# Designing a minibinder against a ferritin-like protein

The target is a ferritin-like domain-containing protein from Alphaproteobacteria. The sequence used may represent just one domain of it.

Target sequence: MATNQKTLQDAFYETLKDIYYAEKQSVRALKKAAKSAQHKELKQAFEIHAEESGNQIERLQQVFEIIGKPARAKTCEAMQGLTSEMEEDLEDFGGGPAADAVLAGCAQAVEHYEIARYGTLKTWASQLGYKDAAKLLDETLQEEKKTDELLTQIAERINVEGMEGAEDDVGEEDEDDNDKVQTKGKGRRKSA

The site is helical, formed by target residues between Lys40 and Gln62 and between Leu136 and Glu161. It is rich in glutamate, with some basic residues and a nonpolar patch around Ile48, Leu150 and Ile154. The binder, 63 residues long, meets it through helix 1, helix 2 and a loop.

Starting binder: NSEEEPNDLILLQLAEQVLRSGRPPAKNTPKARARNDRVRAMAVAIARKRGDDDLARQFEAFQ

This is the structural model for those sequences.
Amino acid sequence: MATNQKTLQDAFYETLKDIYYAEKQSVRALKKAAKSAQHKELKQAFEIHAEESGNQIERLQQVFEIIGKPARAKTCEAMQGLTSEMEEDLEDFGGGPAADAVLAGCAQAVEHYEIARYGTLKTWASQLGYKDAAKLLDETLQEEKKTDELLTQIAERINVEGMEGAEDDVGEEDEDDNDKVQTKGKGRRKSA
Amino acid sequence: NSEEEPNDLILLQLAEQVLRSGRPPAKNTPKARARNDRVRAMAVAIARKRGDDDLARQFEAFQ
Repeated sequence: MATNQKTLQDAFYETLKDIYYAEKQSVRALKKAAKSAQHKELKQAFEIHAEESGNQIERLQQVFEIIGKPARAKTCEAMQGLTSEMEEDLEDFGGGPAADAVLAGCAQAVEHYEIARYGTLKTWASQLGYKDAAKLLDETLQEEKKTDELLTQIAERINVEGMEGAEDDVGEEDEDDNDKVQTKGKGRRKSA
Repeated sequence: NSEEEPNDLILLQLAEQVLRSGRPPAKNTPKARARNDRVRAMAVAIARKRGDDDLARQFEAFQ
């Protein structure tokens, strides 16, 4: 009897439920990342962003209220995959010189997923006539973009430190110097 | 601290973003207040470590 009449309104609500789940998963992942991070500035960045994400979850609750729909979480398989890969990388690289570089990259992948989703949600909210919801979604979008920029700056400094070994001077040069990001992790150890 | 830590300034930018967000405010719940309190405390500690007491006072004044 019911027909498939799914509309942009339905896609908007389904995607809101998806990002609501994703934000909750992101908070958990950020808190784990903070515990695993070795550089204090990266640890603190994750702690601060986890708090920011908590506030963003409550902002999503306002968006649900504006559109008159229940605030429900819908499993976000994309975020599950992103956080699962972060956990695998923590296991593979944990305690090592590249661990924080990898962790920062994983966190930025999460940020970019959120940037994409909030960008879409903001646009759809505007087109559906939810001006107040669109403003709230845009505030989160701008916060995610700025946080990603700041994480990049922290990561760039951390990645350089991950390249610097304390004592590798066996006369072996780095023969592959053509890859900007990858060359940061070769041939050096750094100790405090 | 004889050397500035550039990442400290980045952390302070992140903290400021968090403390200014929610306009109109997100729900003013005990959990939201606790989150902001933790971020404020971190920002104050970083500002004082840098010797910037005026900035620390600015962060202390955030609600």

All structures and outcomes here are computed, not measured, so read every effect on binding as a prediction. Each round makes two swaps in the template, the best design so far, and is judged against it. Swaps always name binder residues.

## The faces of both helices

Round 1. What do Leu11Ala and Ala15Leu, both in helix 1, do to the starting design?

Result: Predicted affinity is lower, and the template stays. Leu11 rests against the target's Glu41, Gln44, Ala45 and Ile48, whereas alanine only grazes Gln44 and Ile48. The new Leu15 reaches Ile48 better than Ala15 does, but that apparently cannot replace the broad coverage lost at position 11.

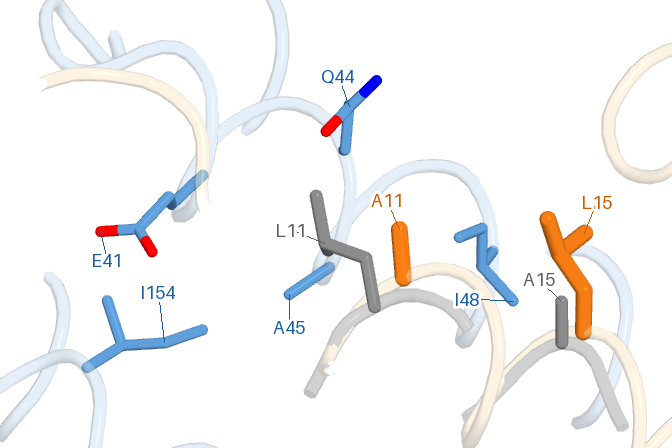
Leu11Ala and Ala15Leu near the target's Glu41, Gln44, Ala45 and Ile48, with old side chains in gray, new ones in orange and target residues in blue. Each close-up shows one of several predicted models, with close polar atoms joined by dashes; a bond that most other predictions lack is treated as absent in the text.

Round 2. How does helix 2 take Arg38Met and Ile46Lys?

Result: The pair gives much lower predicted affinity and is dropped. Methionine still touches the target's Glu51 but, being uncharged, cannot keep Arg38's salt bridge to it. Lys46 adds a hydrogen bond to the target's Gln44, which isoleucine only brushes. The lost charge pair is a plausible cause, though either swap could contribute.

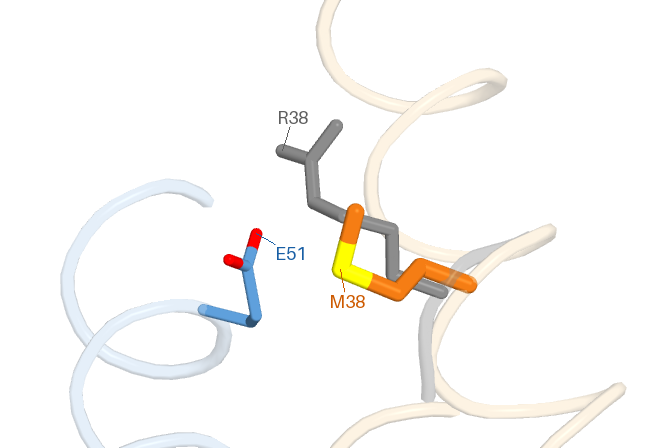
Arg38Met beside the target's Glu51.

Round 3. What follows from Gly22Glu in helix 1 and Arg35Leu in helix 2?

Result: Predicted affinity is far lower, so the template is unchanged. The variant cannot be placed reliably on the target, leaving only the old contacts to reason from. Arg35 lies along the target's Glu51 and Gly54, hydrogen-bonds to Asn55 and forms a salt bridge with Glu58; leucine can make neither polar link. Gly22 sits near the target's Arg59 and Glu139, where glutamate would add bulk and charge.

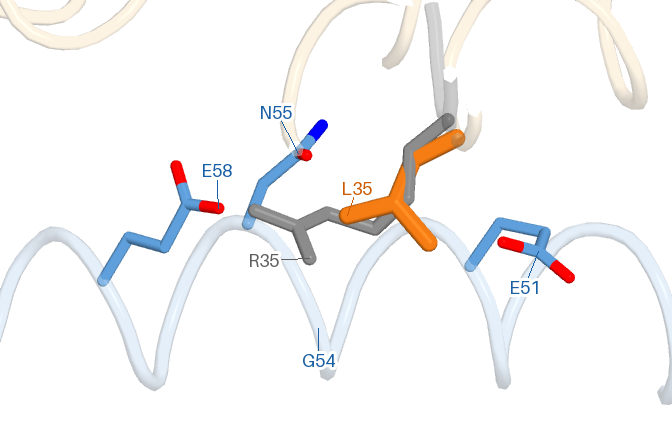
Arg35Leu with the target's Glu51, Gly54, Asn55 and Glu58.

Round 4. Do Pro6Asp and Leu11Ile, early in helix 1, make a difference?

Result: Predicted affinity is about the same, and neither swap is kept. Asp6 retains proline's contact with the target's Arg157 and adds a salt bridge to it. Ile11 still covers the target's Glu41, Gln44 and Ala45 but loses Ile48. A gain and a loss may cancel, or both may be small.

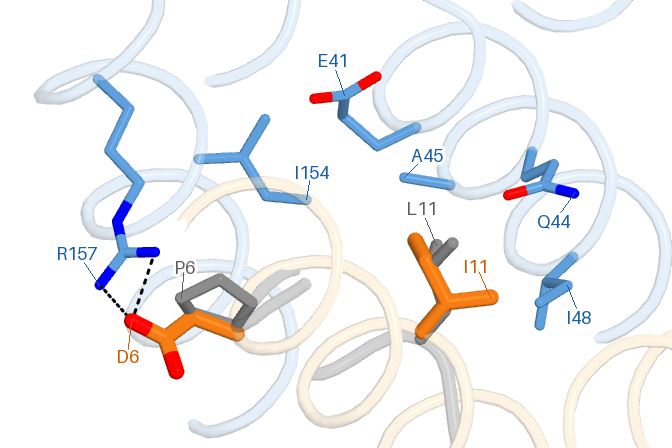
Pro6Asp and Leu11Ile with the target's Glu41, Gln44, Ala45, Ile48 and Arg157.

Round 5. What about Gln13Ile and Val18Trp, in the middle of helix 1?

Result: These leave predicted affinity much lower, with no dependable model of the complex, and are discarded. In the template, Gln13 leans on the target's Leu150 and Val18 on its Glu52. Tryptophan may be too large for valine's space, but there are no new contacts to confirm that.

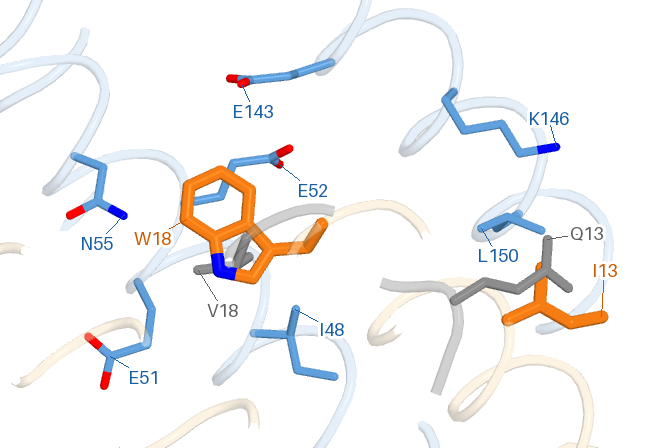
Gln13Ile and Val18Trp with the target's Ile48, Glu51, Glu52 and Leu150.

## The end of helix 1 and the start of helix 2

Round 6. What happens with Pro24Arg and Pro25Tyr at the end of helix 1?

Result: Predicted affinity is higher, and this design becomes the template. Neither proline holds a steady contact with the target. Arg24 forms a salt bridge with the target's Glu139, despite lying near the like-charged Arg59. Tyr25 spreads against the target's Asn55, Glu58 and Arg59 and hydrogen-bonds to Arg59 and Gln62. Tyrosine suits such a polar surface because it offers both a broad ring and a hydroxyl. Together the swaps extend the interface, which probably explains the gain.

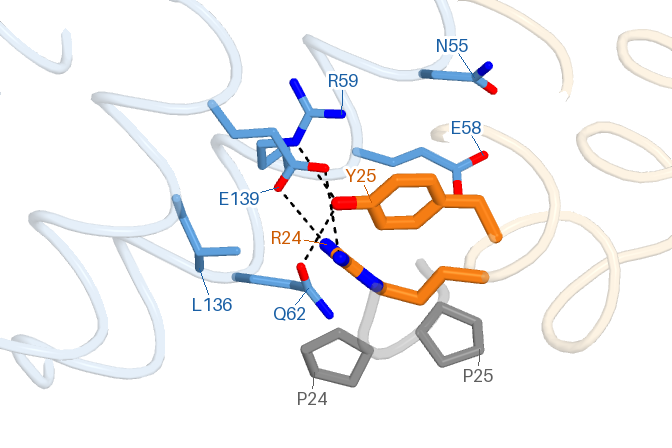
Pro24Arg and Pro25Tyr with the target's Asn55, Glu58, Arg59, Gln62 and Glu139, the old binder laid onto the new pose.

Round 7. How does the new template respond to Ala15His in helix 1 and Ala32Val in helix 2?

Result: Far lower predicted affinity rules the pair out. His15 presses on the target's Ile48, which alanine only skims, while position 32 stays marginal to Glu58. Elsewhere, some hydrogen bonds appear, but the binder's Leu14 loses the target's Ala45, Tyr25 loses Asn55, and Asn7 loses a hydrogen bond to Arg157. Extra bulk may shift the helix. As with Leu15 in round 1, more contact at this position comes with no overall benefit.

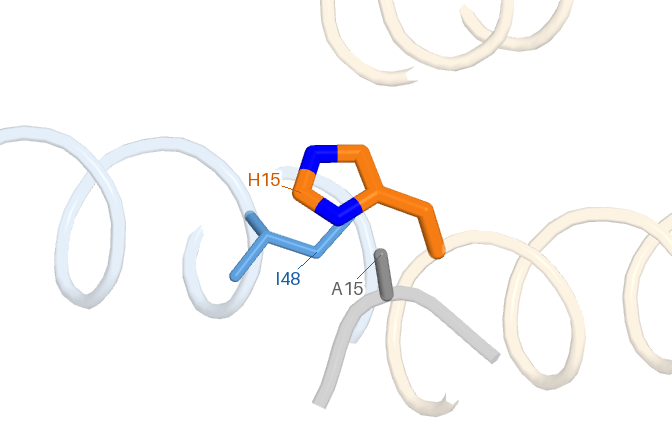
Ala15His beside the target's Ile48.

Round 8. What comes of Thr29Leu in the loop and Arg35Glu in helix 2?

Result: Predicted affinity is lower, and the template stands. Leu29 makes fuller contact with the target's Glu58 than threonine does. Glu35, however, gives up arginine's links to the target's Asn55 and Glu58 and puts a negative charge beside Glu51. The binder's Tyr25 also loses its hydrogen bond to Arg59. As in round 3, removing Arg35 from these acidic surroundings looks costly.

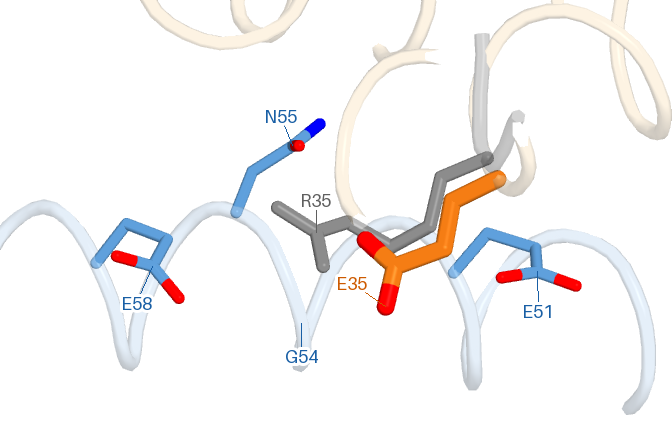
Arg35Glu with the target's Glu51, Gly54, Asn55 and Glu58.

## The loop and the edges of the site

Round 9. Where do Pro6Glu in helix 1 and Thr29Ser in the loop take the design?

Result: They lead to higher predicted affinity, and both enter the template. Glu6 adds a salt bridge to the target's Arg157, and the binder's Glu3 now pairs with that arginine too, while Asn7 loses its hydrogen bond to it. Ser29 hydrogen-bonds to the target's Glu58, which Thr29 only brushes in the outgoing template. Asp6 also bridges to Arg157 in round 4 without a net gain, so that bridge cannot simply take the credit.

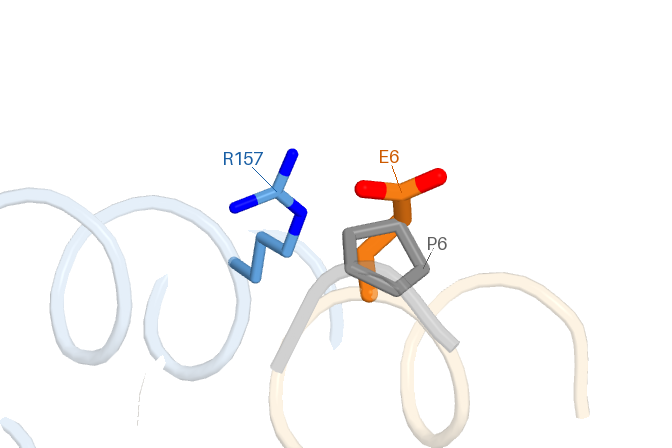
Pro6Glu beside the target's Arg157.

Round 10. What is the effect of Ser21Asp in helix 1 with Ser29Tyr in the loop?

Result: This variant has lower predicted affinity and is set aside. Ser21 hydrogen-bonds to the target's Glu143, whereas aspartate brings negative charge close to both Glu143 and Glu52. Tyr29 touches the target's Glu58 without serine's hydrogen bond, and the binder's Tyr25 loses Glu58 and Gln62. Charge repulsion and crowding could both be involved.

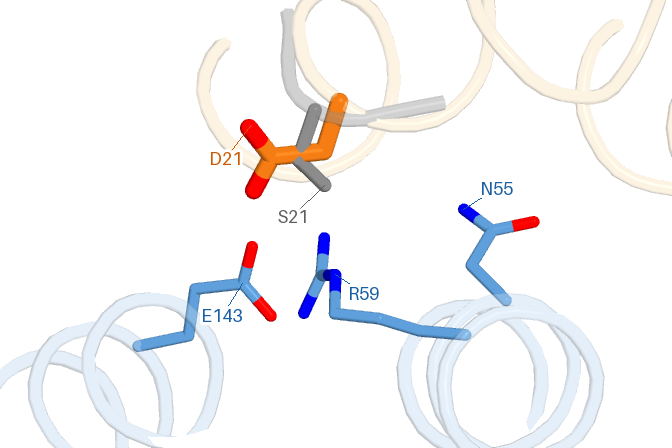
Ser21Asp with the target's Asn55, Arg59 and Glu143.

## Both ends of helix 1, paired with other positions

Round 11. How do Asn7Tyr and Tyr25Thr, toward opposite ends of helix 1, fare?

Result: Predicted affinity is much lower; neither is carried forward. Tyr7 meets the same target residues as asparagine: Glu41, Ile154 and Arg157. The short Thr25 scarcely reaches the target's Asn55, Glu58 and Gln62 and makes none of tyrosine's hydrogen bonds. That is the clearer loss, although the ring at position 7 may also hurt.

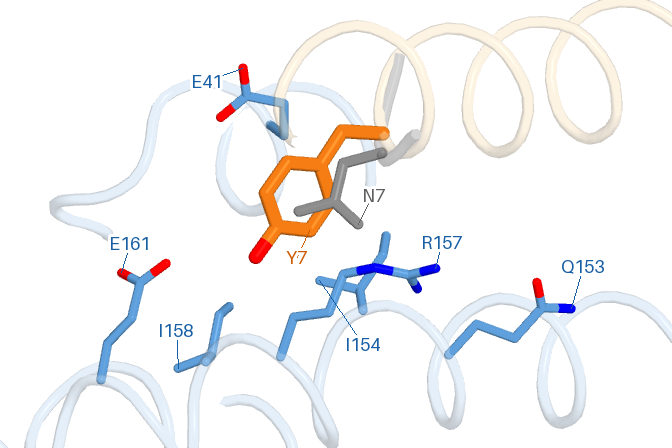
Asn7Tyr with the target's Glu41, Ile154 and Arg157.

Round 12. Do Glu3Val in helix 1 and Asn36Met in helix 2 matter?

Result: Predicted affinity is essentially unchanged, so the template remains. Val3 keeps contact with the target's Arg157 but loses the salt bridge. Position 36 only grazes the target's Asn55 with either side chain. Glu3's bridge seems dispensable, perhaps because Glu6 already pairs with the same arginine.

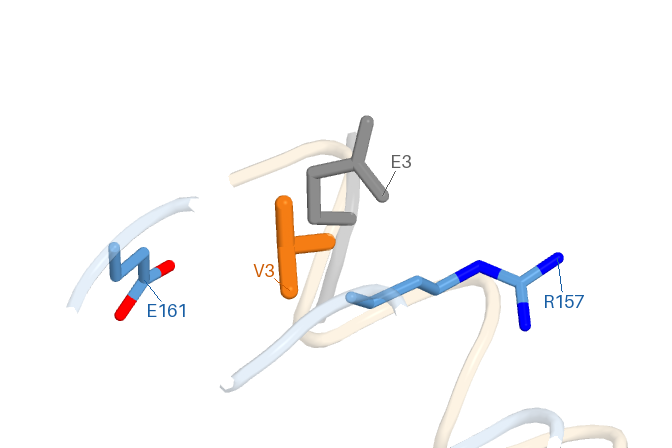
Glu3Val with the target's Arg157 and Glu161.

Round 13. What do Tyr25Arg in helix 1 and Met42Arg in helix 2 bring?

Result: The outcome is lower predicted affinity, and both are left out. Arg25 keeps a hydrogen bond to the target's Gln62, but loses Asn55 and Glu58 and sets a positive charge against Arg59. Arg42 preserves methionine's contacts with the target's Glu47 and Ile48 and adds a salt bridge to Glu47. Farther off, the binder's Glu3 loses its bridge to Arg157. With round 11, this suggests that tyrosine is hard to replace at position 25.

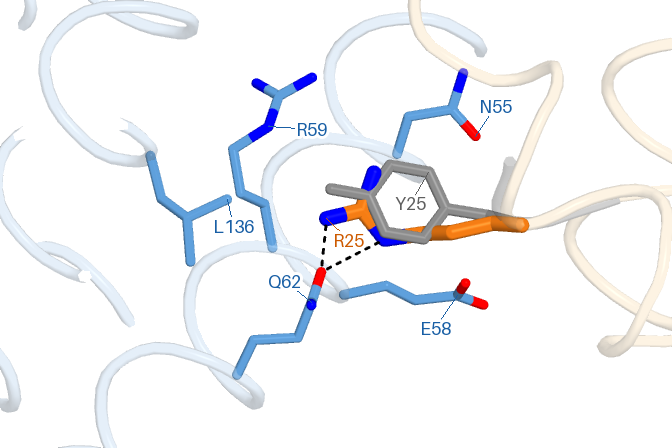
Tyr25Arg with the target's Asn55, Glu58, Arg59 and Gln62.

Round 14. What if Asn7Arg in helix 1 is combined with Arg35Ile in helix 2?

Result: Predicted affinity comes out far lower, and the template is retained. Arg7 gains salt bridges to the target's Glu41 and Glu161 but leaves Ile154. Ile35 still touches the target's Glu51 and Gly54 but loses Asn55 and Glu58. The binder's Val18 also loses Ile48 and Glu51, and Tyr25 its hydrogen bond to Gln62. New charge pairs apparently do not offset these losses.

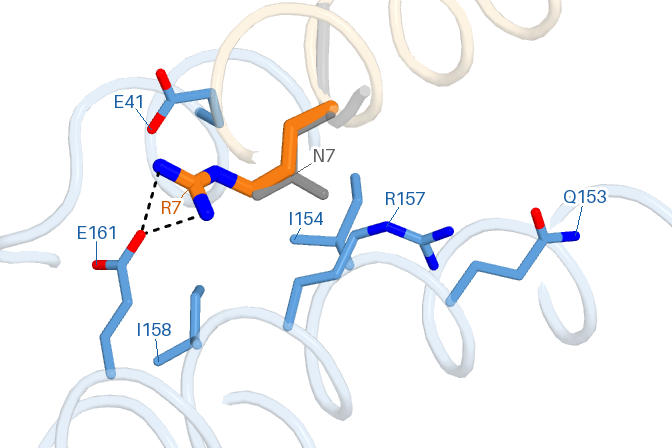
Asn7Arg with the target's Glu41, Ile154, Arg157 and Glu161.

Round 15. How do Asn7Phe in helix 1 and Ser29Asn in the loop compare with the template?

Result: Predicted affinity is lower, so neither is adopted. Phe7 keeps asparagine's contacts with the target's Glu41, Ile154 and Arg157, and Asn29 keeps the hydrogen bond to Glu58. The binder's Glu3 now lies near the like-charged Glu161, but otherwise the contacts offer little explanation.

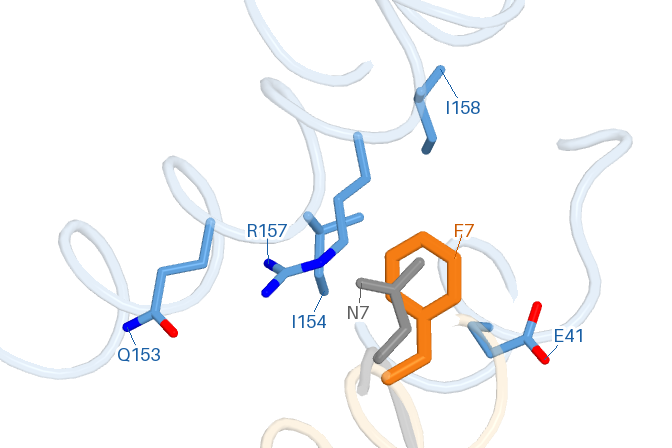
Asn7Phe with the target's Glu41, Ile154 and Arg157.

## What this target wants

The best design is the round 9 template, carrying Pro6Glu, Pro24Arg, Pro25Tyr and Thr29Ser. Its predicted affinity is far higher than the starting binder's, and its interface is modelled with confidence.

Final binder: NSEEEENDLILLQLAEQVLRSGRRYAKNSPKARARNDRVRAMAVAIARKRGDDDLARQFEAFQ

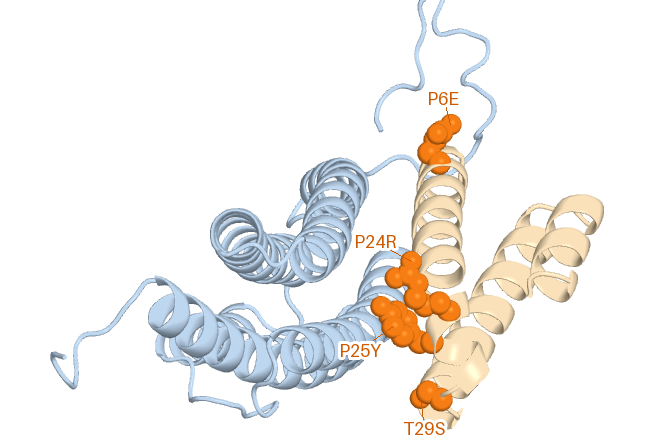
The whole final complex, with the target in pale blue, the binder in pale orange and side chains that differ from the start as orange spheres.

The predictions favor a nonpolar center with well-matched polar groups around it. The binder's Ile10, Leu11, Leu14, Val18 and Met42 cover the target's Ala45, Ile48, Leu150 and Ile154, while Gln17 hydrogen-bonds to Glu52, Thr147 and the backbone of Glu143. Ile10, Leu14 and Gln17 are never swapped, so their importance is inferred from structure alone. Position 11 appears to need a side chain about the size of leucine or isoleucine.

Around that center, the predictions favor binder arginines at 24, 35 and 38, facing the target's Glu139, Glu58 and Glu51 respectively. They also favor tyrosine at 25 against Arg59 and Gln62, glutamate at 6 beside Arg157, and serines at 21 and 29 for Glu143 and Glu58. Positions 3 and 36 look tolerant.

Because swaps always come in pairs, the most persuasive warnings are the repeated ones. Predicted affinity is lower in every design that replaces Arg35 or Tyr25, enlarges Ala15, or puts a larger residue in place of Asn7 or Ser29. The predictions also argue against adding acidic side chains beside the target's glutamates, and against assuming that an extra contact or salt bridge makes a better binder.